The surface this nanobody covers is a patch of β-strands and loops on a lipocalin-like domain-containing protein from Aspergillus. Valine, leucine and proline side chains offer nonpolar places to pack against, with charged residues and exposed loop backbone alongside them.

The target sequence is: MPSATGALSANFNNFTGKWNVEGYEAELHGNFSQSVENWQSDATLEYDNVQDLVGTFSVQSGPSYVGVLDISLTLTNQAGKQIKITGPLSSPISQRTPIAGQGSWSIRM

The starting nanobody is: QVQLVESGGGLVQAGDSLRLACAASGITSGLVMMGWFRQAPGKEREYIARITRSDGSTYYADSVKGRYTISRDNAKNTAYLQMNSLKPEDTANYYCAALFRYYGGYSSGYESYWGQGTQVTVSS

In silico complex, binder last:
Amino acid sequence: MPSATGALSANFNNFTGKWNVEGYEAELHGNFSQSVENWQSDATLEYDNVQDLVGTFSVQSGPSYVGVLDISLTLTNQAGKQIKITGPLSSPISQRTPIAGQGSWSIRM
Amino acid sequence: QVQLVESGGGLVQAGDSLRLACAASGITSGLVMMGWFRQAPGKEREYIARITRSDGSTYYADSVKGRYTISRDNAKNTAYLQMNSLKPEDTANYYCAALFRYYGGYSSGYESYWGQGTQVTVSS
Repeated sequence: MPSATGALSANFNNFTGKWNVEGYEAELHGNFSQSVENWQSDATLEYDNVQDLVGTFSVQSGPSYVGVLDISLTLTNQAGKQIKITGPLSSPISQRTPIAGQGSWSIRM
Repeated sequence: QVQLVESGGGLVQAGDSLRLACAASGITSGLVMMGWFRQAPGKEREYIARITRSDGSTYYADSVKGRYTISRDNAKNTAYLQMNSLKPEDTANYYCAALFRYYGGYSSGYESYWGQGTQVTVSS
């Protein structure tokens, strides 16, 4: 599965991430449905096609979590394609929190 | 398989020091970080400290800064928690946790492992 190394962080329920994907600058922004402590991760983005990193997405409830030592997000875009983001937390948090949310990609050359 | 075994807990008096150890066995090269947490009766689990494998950087919860020091021995795959100036409020079950990057299969990911805990009791 193709992957890119980048960063994902959250401030309250707002999250942002950035990766260099096959020469494109892929950013995402969005909100979780609940707030968690502020956190950062040197996160890996796993995707099938760079074309899937467009438009809006949901953060799929069930498989997605933050904490205690890592994050794992499963995003589903409008076409039903899944994108996975995983990484260690730079500072652990006390509780593992299942999460959901929504957001959008911004991609440019 | 990875197993984490804590040791060093016990009953001490206020003002004493203790050193906890967490030894990881069955480890290969996937270790990312080790950390310490505690849970007092009737309270939520509390993060204490962590240390990374890559550069040994540390991060501490505010509640223990200046009193606790996390360290490790890479050759022994062991993390240590030095606890000084102990108070009755530090009484808790102390847990070690470790994060590993797994290397197999279709995609990469992370897996955490937890020890069974070691009790620290601080009497006045």

Residues are numbered sequentially along each chain, without an antibody numbering scheme. All structures and effects on binding described here come from a prediction model, not from laboratory measurements.

At the start, the binder's CDR3 loop places Leu99 against the target's Leu69, Asp70 and Pro88, and Tyr110 against the target's Asp70, Thr86, Gly87 and Pro88. Framework and CDR2 residues cover the target's Val68, Leu69 and the loop from Ser90 to Gln95. Each design is compared with the parent sequence, meaning the best one so far.

The first design combines Y106W and Y110P, and it underperforms badly in silico. In the parent sequence, Tyr106 rests on the target's Met1 and Tyr110 lies across its strands, but the variant has no reliably predicted binding mode. Losing the broad ring at 110 is a plausible cause, though this pair cannot separate the substitutions.

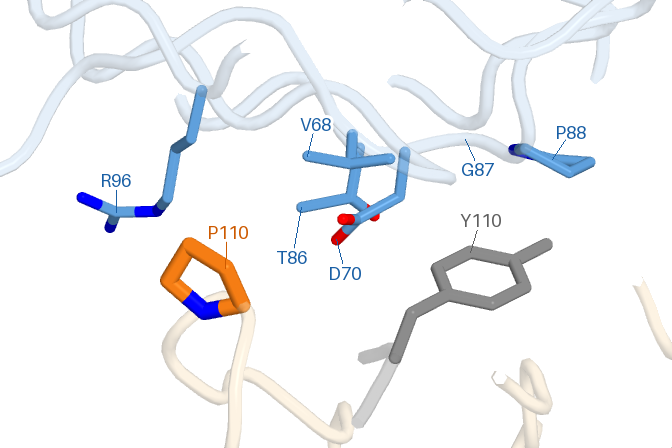
Y110P is overlaid on the parent's pose near target Asp70, Thr86, Gly87 and Pro88, with the old side chain gray, the new one orange and the target's residues blue. The close-ups each come from a single predicted structure, whose polar contacts are dashed; the discussion ignores those that don't recur across predictions.

L99Y has a strongly negative predicted effect. The binder's leucine fits against target Leu69, Asp70 and Pro88, whereas with tyrosine the model cannot place the nanobody with confidence. A long, flat ring may be a poor match for a site that accommodates a compact, branched side chain.

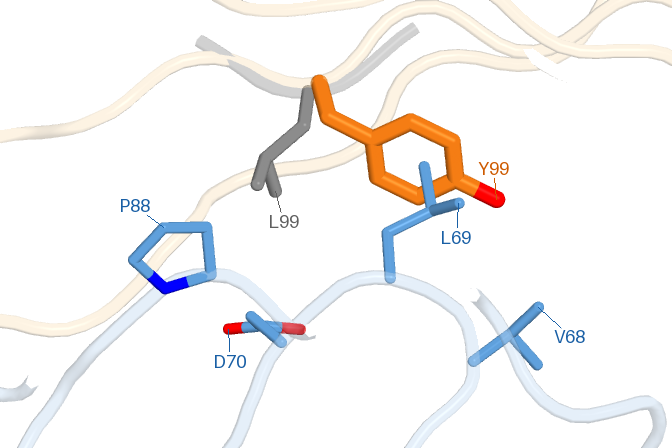
L99Y is overlaid on the parent's pose beside target Val68, Leu69, Asp70 and Pro88.

Tryptophan at the same position, L99W, is expected to hurt severely. Again, the leucine's packing gives way to an uncertain complex. Tryptophan offers plenty of nonpolar surface, so hydrophobicity alone seems insufficient here.

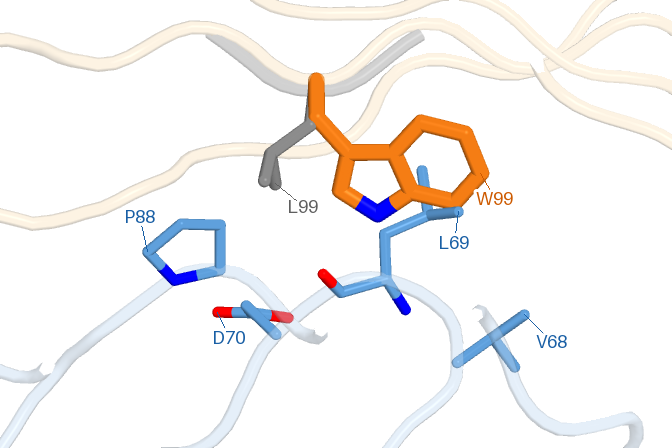
L99W is superimposed on the parent's pose with target Val68, Leu69, Asp70 and Pro88.

Pairing R50H with Y110H gives a design that underperforms by a wide margin in silico. The binder's Arg50 normally hydrogen-bonds to the backbone of target Ser90 and leans on Pro92. Histidine has less reach than arginine and less surface than tyrosine, so either substitution could explain why no dependable complex emerges.

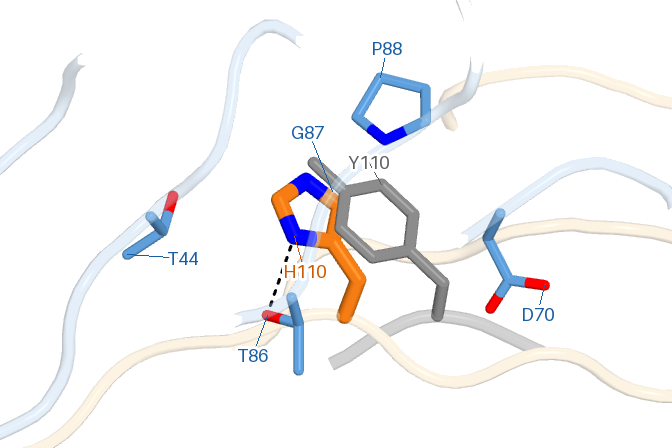
Y110H appears with target Thr44, Asp70, Thr86, Gly87 and Pro88.

For L99A, the predicted effect is sharply negative. Alanine's methyl group probably cannot span target Leu69 and Pro88 as leucine does, and the binder's placement becomes uncertain. Together with the aromatic substitutions, this suggests a site sensitive to both size and shape.

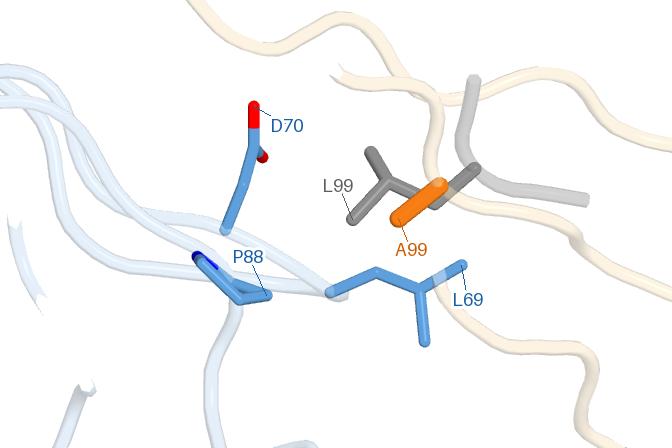
L99A is shown against target Leu69, Asp70 and Pro88.

With S29E and R101K, the next design outperforms the parent sequence in silico. Binder position 29, in CDR1, has no lasting contact with the target before or after, and position 101 only grazes target Thr44 as either arginine or lysine. The contacts do not explain the gain or say which substitution provides it. Both are carried forward.

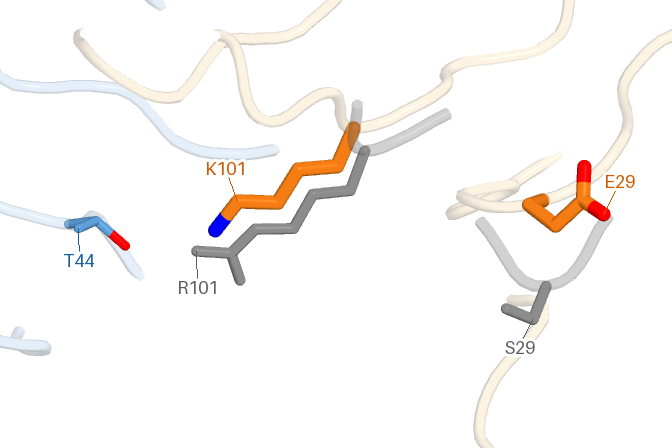
R101K and S29E are shown with target Thr44.

Y110F is expected to hurt binding. Phenylalanine keeps the ring's packing against target Asp70, Thr86, Gly87 and Pro88, so the contacts offer no clear reason. The missing hydroxyl may have suited the polar edge of this patch.

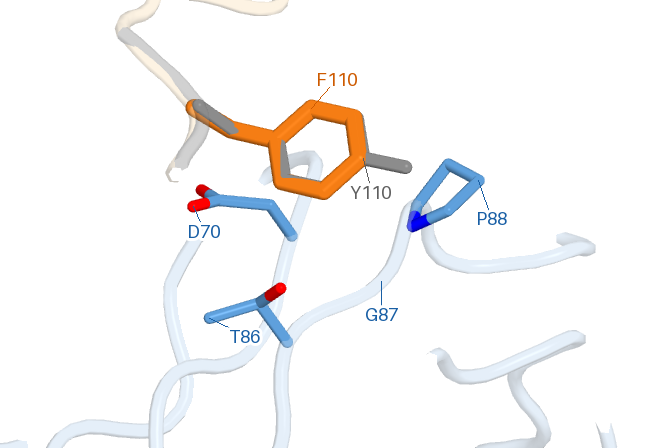
Y110F is drawn beside target Asp70, Thr86, Gly87 and Pro88.

The predicted effect of G104T, in CDR3, is positive. Neither glycine nor threonine steadily touches the target, but the binder's Ser107 gains a hydrogen bond to target Lys84. Threonine allows less backbone freedom than glycine and may settle the loop in a useful shape. It joins the parent sequence.

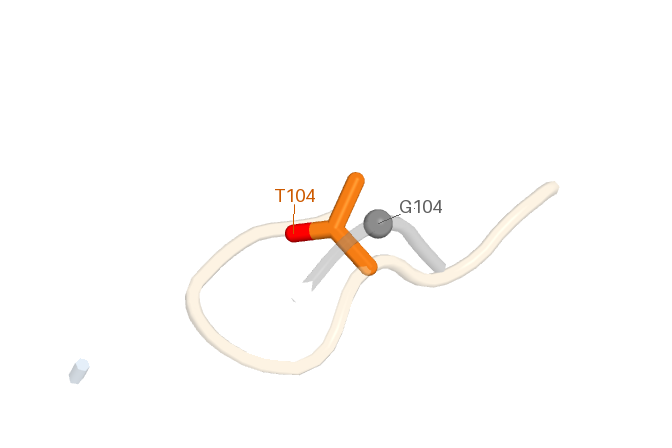
G104T is shown with no target residue near enough to draw.

Y110I underperforms heavily in silico. The tyrosine's contacts along the target strand are replaced by no convincing arrangement at all. Gly87 of the target has no side chain, and a flat ring can probably lie over it more closely than branched isoleucine can.

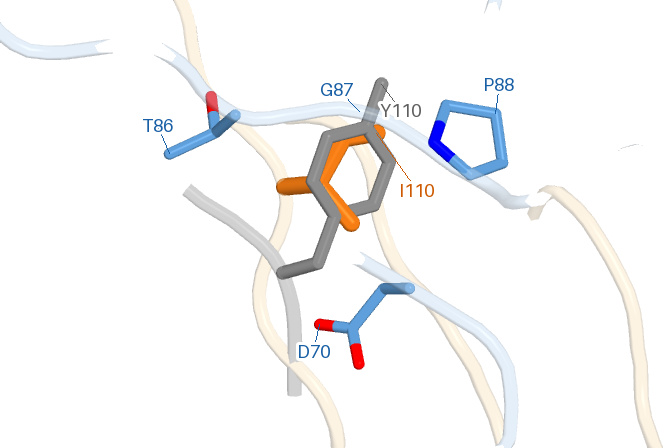
Y110I is shown with target Asp70, Thr86, Gly87 and Pro88.

S112T is expected to help. The binder's serine only brushes target Leu69, while threonine, with an extra methyl group, makes light contact with Val68, Leu69 and Asp70. Elsewhere, binder Met33 now packs against target Leu69, and binder Tyr47 against target Ile93, suggesting a snugger overall fit. Thr112 is kept in the parent sequence.

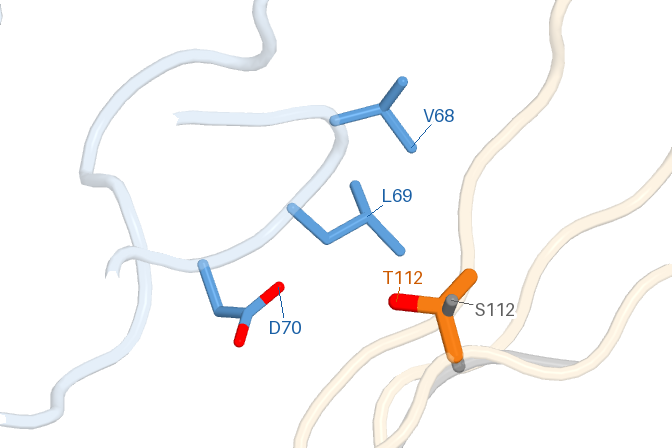
S112T appears alongside target Val68, Leu69 and Asp70.

Together, V32F and L99P have a large negative predicted effect. The binder's Phe32 meets target Pro88 more fully than valine does, but Pro99 gives up leucine's contact with target Asp70. Binder Phe37 also loses target Leu69, and binder Arg45 loses its hydrogen bonds to target Ser94 and Gln95. New contacts from binder Thr112 to target Leu69 and Asp70 apparently cannot make up for this.

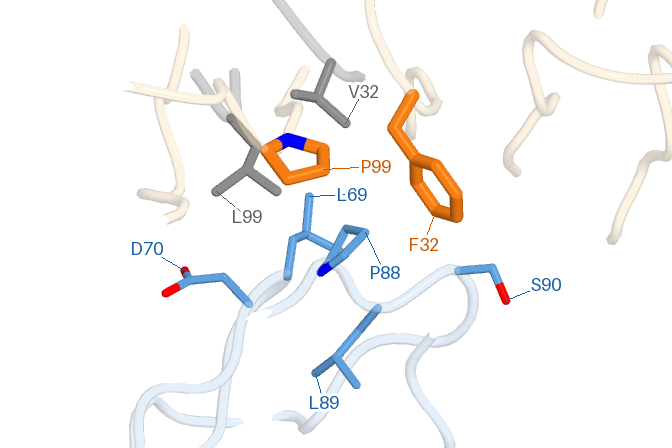
L99P and V32F are drawn with target Leu69, Asp70, Pro88, Leu89 and Ser90.

A design carrying S108I and Y110A greatly underperforms in silico. Binder position 108 keeps its backbone hydrogen bonds to target Glu46 and Lys84, but trades its side-chain hydrogen bond to Glu46 for packing. Ala110 merely skims target Tyr65 and Asp70, leaving the ring's strand contacts unfilled. Binder Thr112 gains packing on target Leu69 while binder Tyr47 loses target Ile93. Both substitutions could contribute to the decline.

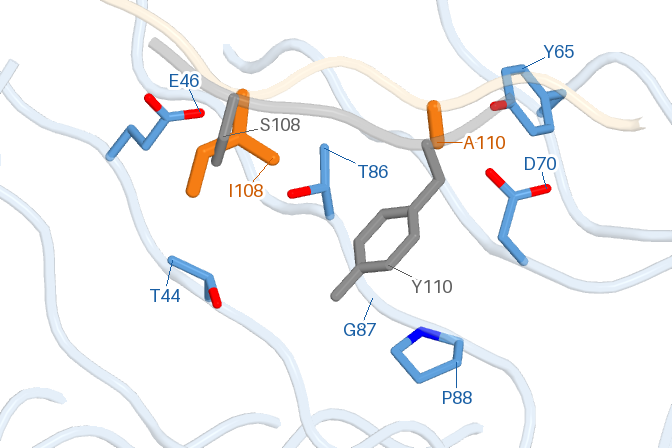
S108I and Y110A are shown among target Glu46, Tyr65, Asp70, Thr86, Gly87 and Pro88.

For M33L with Y59N, the predicted effect is roughly neutral. The binder's Leu33 rests on target Leu69 as methionine does, and Asn59 keeps the contact with target Ser91 while adding a hydrogen bond. Once more, binder Thr112 gains packing on target Leu69 as binder Tyr47 loses target Ile93. These exchanges may cancel out, and the parent sequence is unchanged.

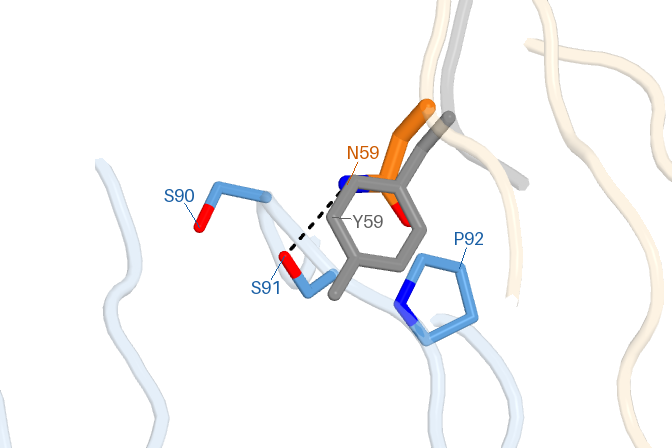
Y59N is drawn next to target Ser90, Ser91 and Pro92.

On its own, Y110P is expected to hurt a great deal. Proline removes the ring covering target Thr86 to Pro88 and constrains the binder's backbone, and no trustworthy complex is predicted. It therefore needs no help from Y106W to disrupt the modelled interface.

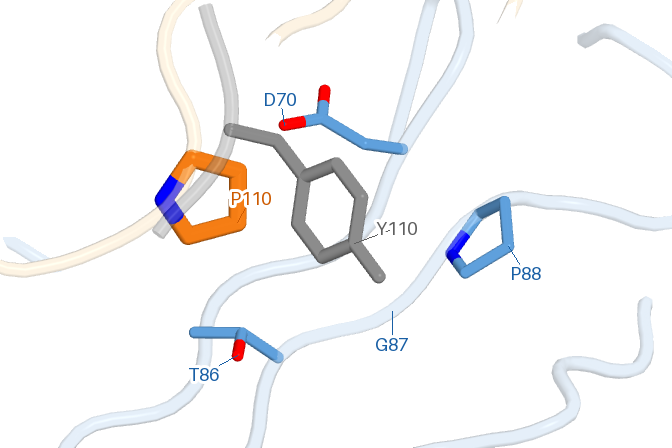
Y110P appears beside target Asp70, Thr86, Gly87 and Pro88.

The combination of S107R and Y110W underperforms in silico. The binder's Trp110 retains the tyrosine's packing partners and adds a hydrogen bond to target Thr86. Arg107 makes fuller contact with target Met1 than serine does, but brings positive charge close to target Lys84, which loses its hydrogen bond to the backbone of binder Ser108. Repulsion is a reasonable suspect, although tryptophan may share the blame.

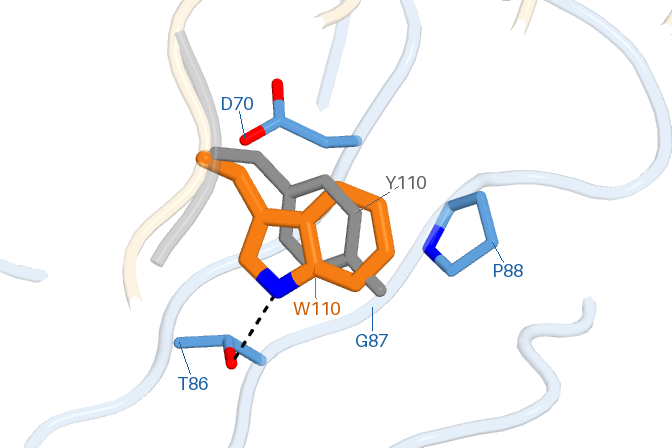
Y110W is shown against target Asp70, Thr86, Gly87 and Pro88.

When A97G accompanies Y110I, the predicted effect is strongly negative. The binder's Ala97 has only a glancing contact with target Leu69, and the variant cannot be positioned reliably. Y110I alone does similar damage in an earlier parent sequence, so the lost ring is probably explanation enough.

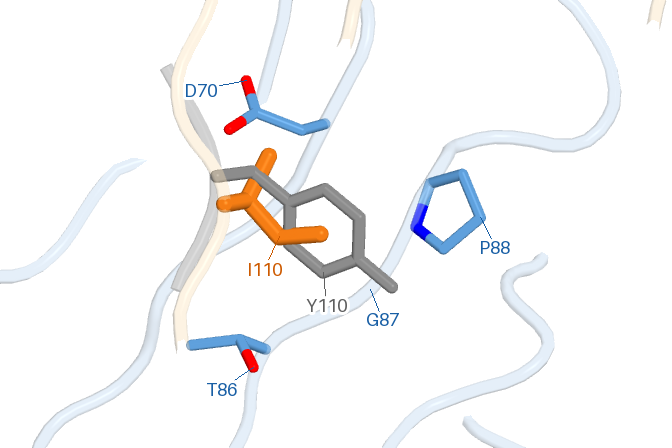
Y110I is pictured near target Asp70, Thr86, Gly87 and Pro88.

L99K is expected to hurt badly. Lysine could in principle pair with target Asp70, but no credible binding mode appears. Its charged, flexible chain is probably a poor replacement for leucine against the target's nonpolar Leu69 and Pro88.

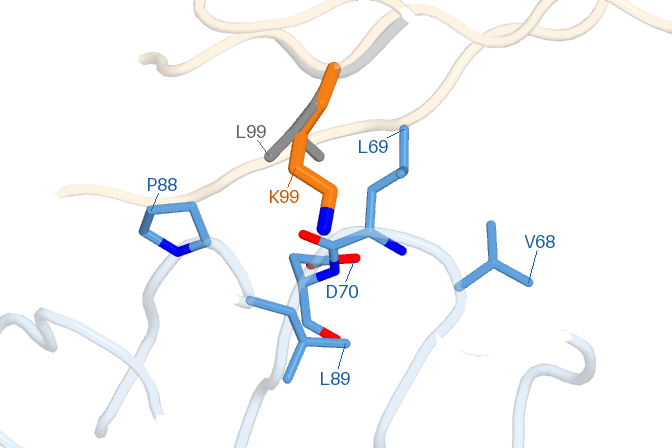
L99K is overlaid on the parent's pose with target Val68, Leu69, Asp70, Pro88 and Leu89.

Y110E underperforms severely in silico. Glutamate still touches target Asp70 and Gly87, but loses Thr86 and Pro88 and puts a negative charge beside that of Asp70. Binder Thr112 gains packing on target Leu69, and binder Tyr47 loses target Ile93. Reduced coverage and charge repulsion probably both matter.

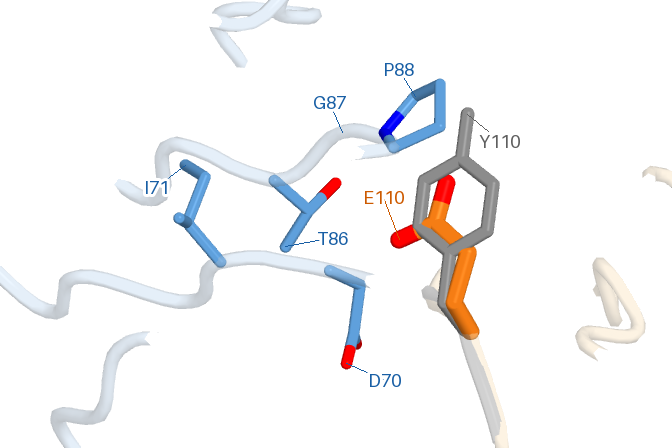
Y110E is drawn with target Asp70, Ile71, Thr86, Gly87 and Pro88.

The best design overall carries S29E, R101K, G104T and S112T. It far outperforms the starting nanobody in silico, and its interface is predicted with confidence.

Its sequence is: QVQLVESGGGLVQAGDSLRLACAASGITEGLVMMGWFRQAPGKEREYIARITRSDGSTYYADSVKGRYTISRDNAKNTAYLQMNSLKPEDTANYYCAALFKYYTGYSSGYETYWGQGTQVTVSS

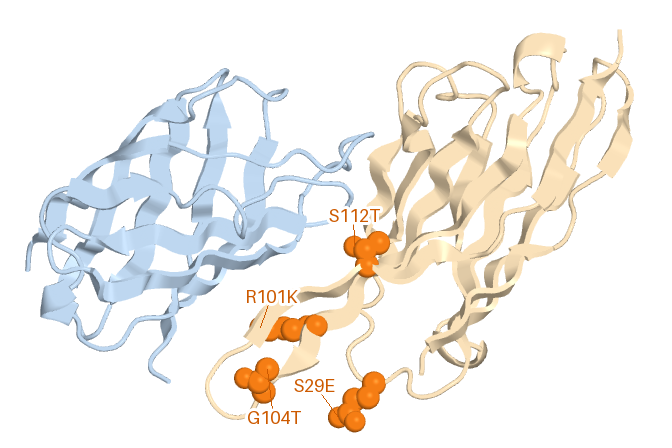
The final complex shows the target in pale blue and the binder in pale orange, with the side chains from S29E, R101K, G104T and S112T as orange spheres.

For this target, the predictions favor a binder anchored by Leu99 and Tyr110. Position 99 calls for a medium-sized aliphatic side chain against target Leu69 and Pro88. Position 110 calls for an aromatic ring over target Thr86 to Pro88, with tyrosine preferred to phenylalanine. Around these anchors, the binder's hydrophobic Met33, Phe37 and Trp114 cover the target's Val68 and Leu69 patch, and its small, polar Ser108 hydrogen-bonds to target Glu46 and, through its backbone, Lys84. The binder's Arg45, Tyr47, Arg50 and Tyr59 hold the target loop from Ser90 to Gln95 through packing and hydrogen bonds.

The computed gains come from the margins of the interface, including threonine at binder positions 104 and 112. The predictions argue against aromatic, tiny or positively charged residues at 99, against removing the ring at 110 and, more tentatively, against placing like charges beside the target's Asp70 or Lys84.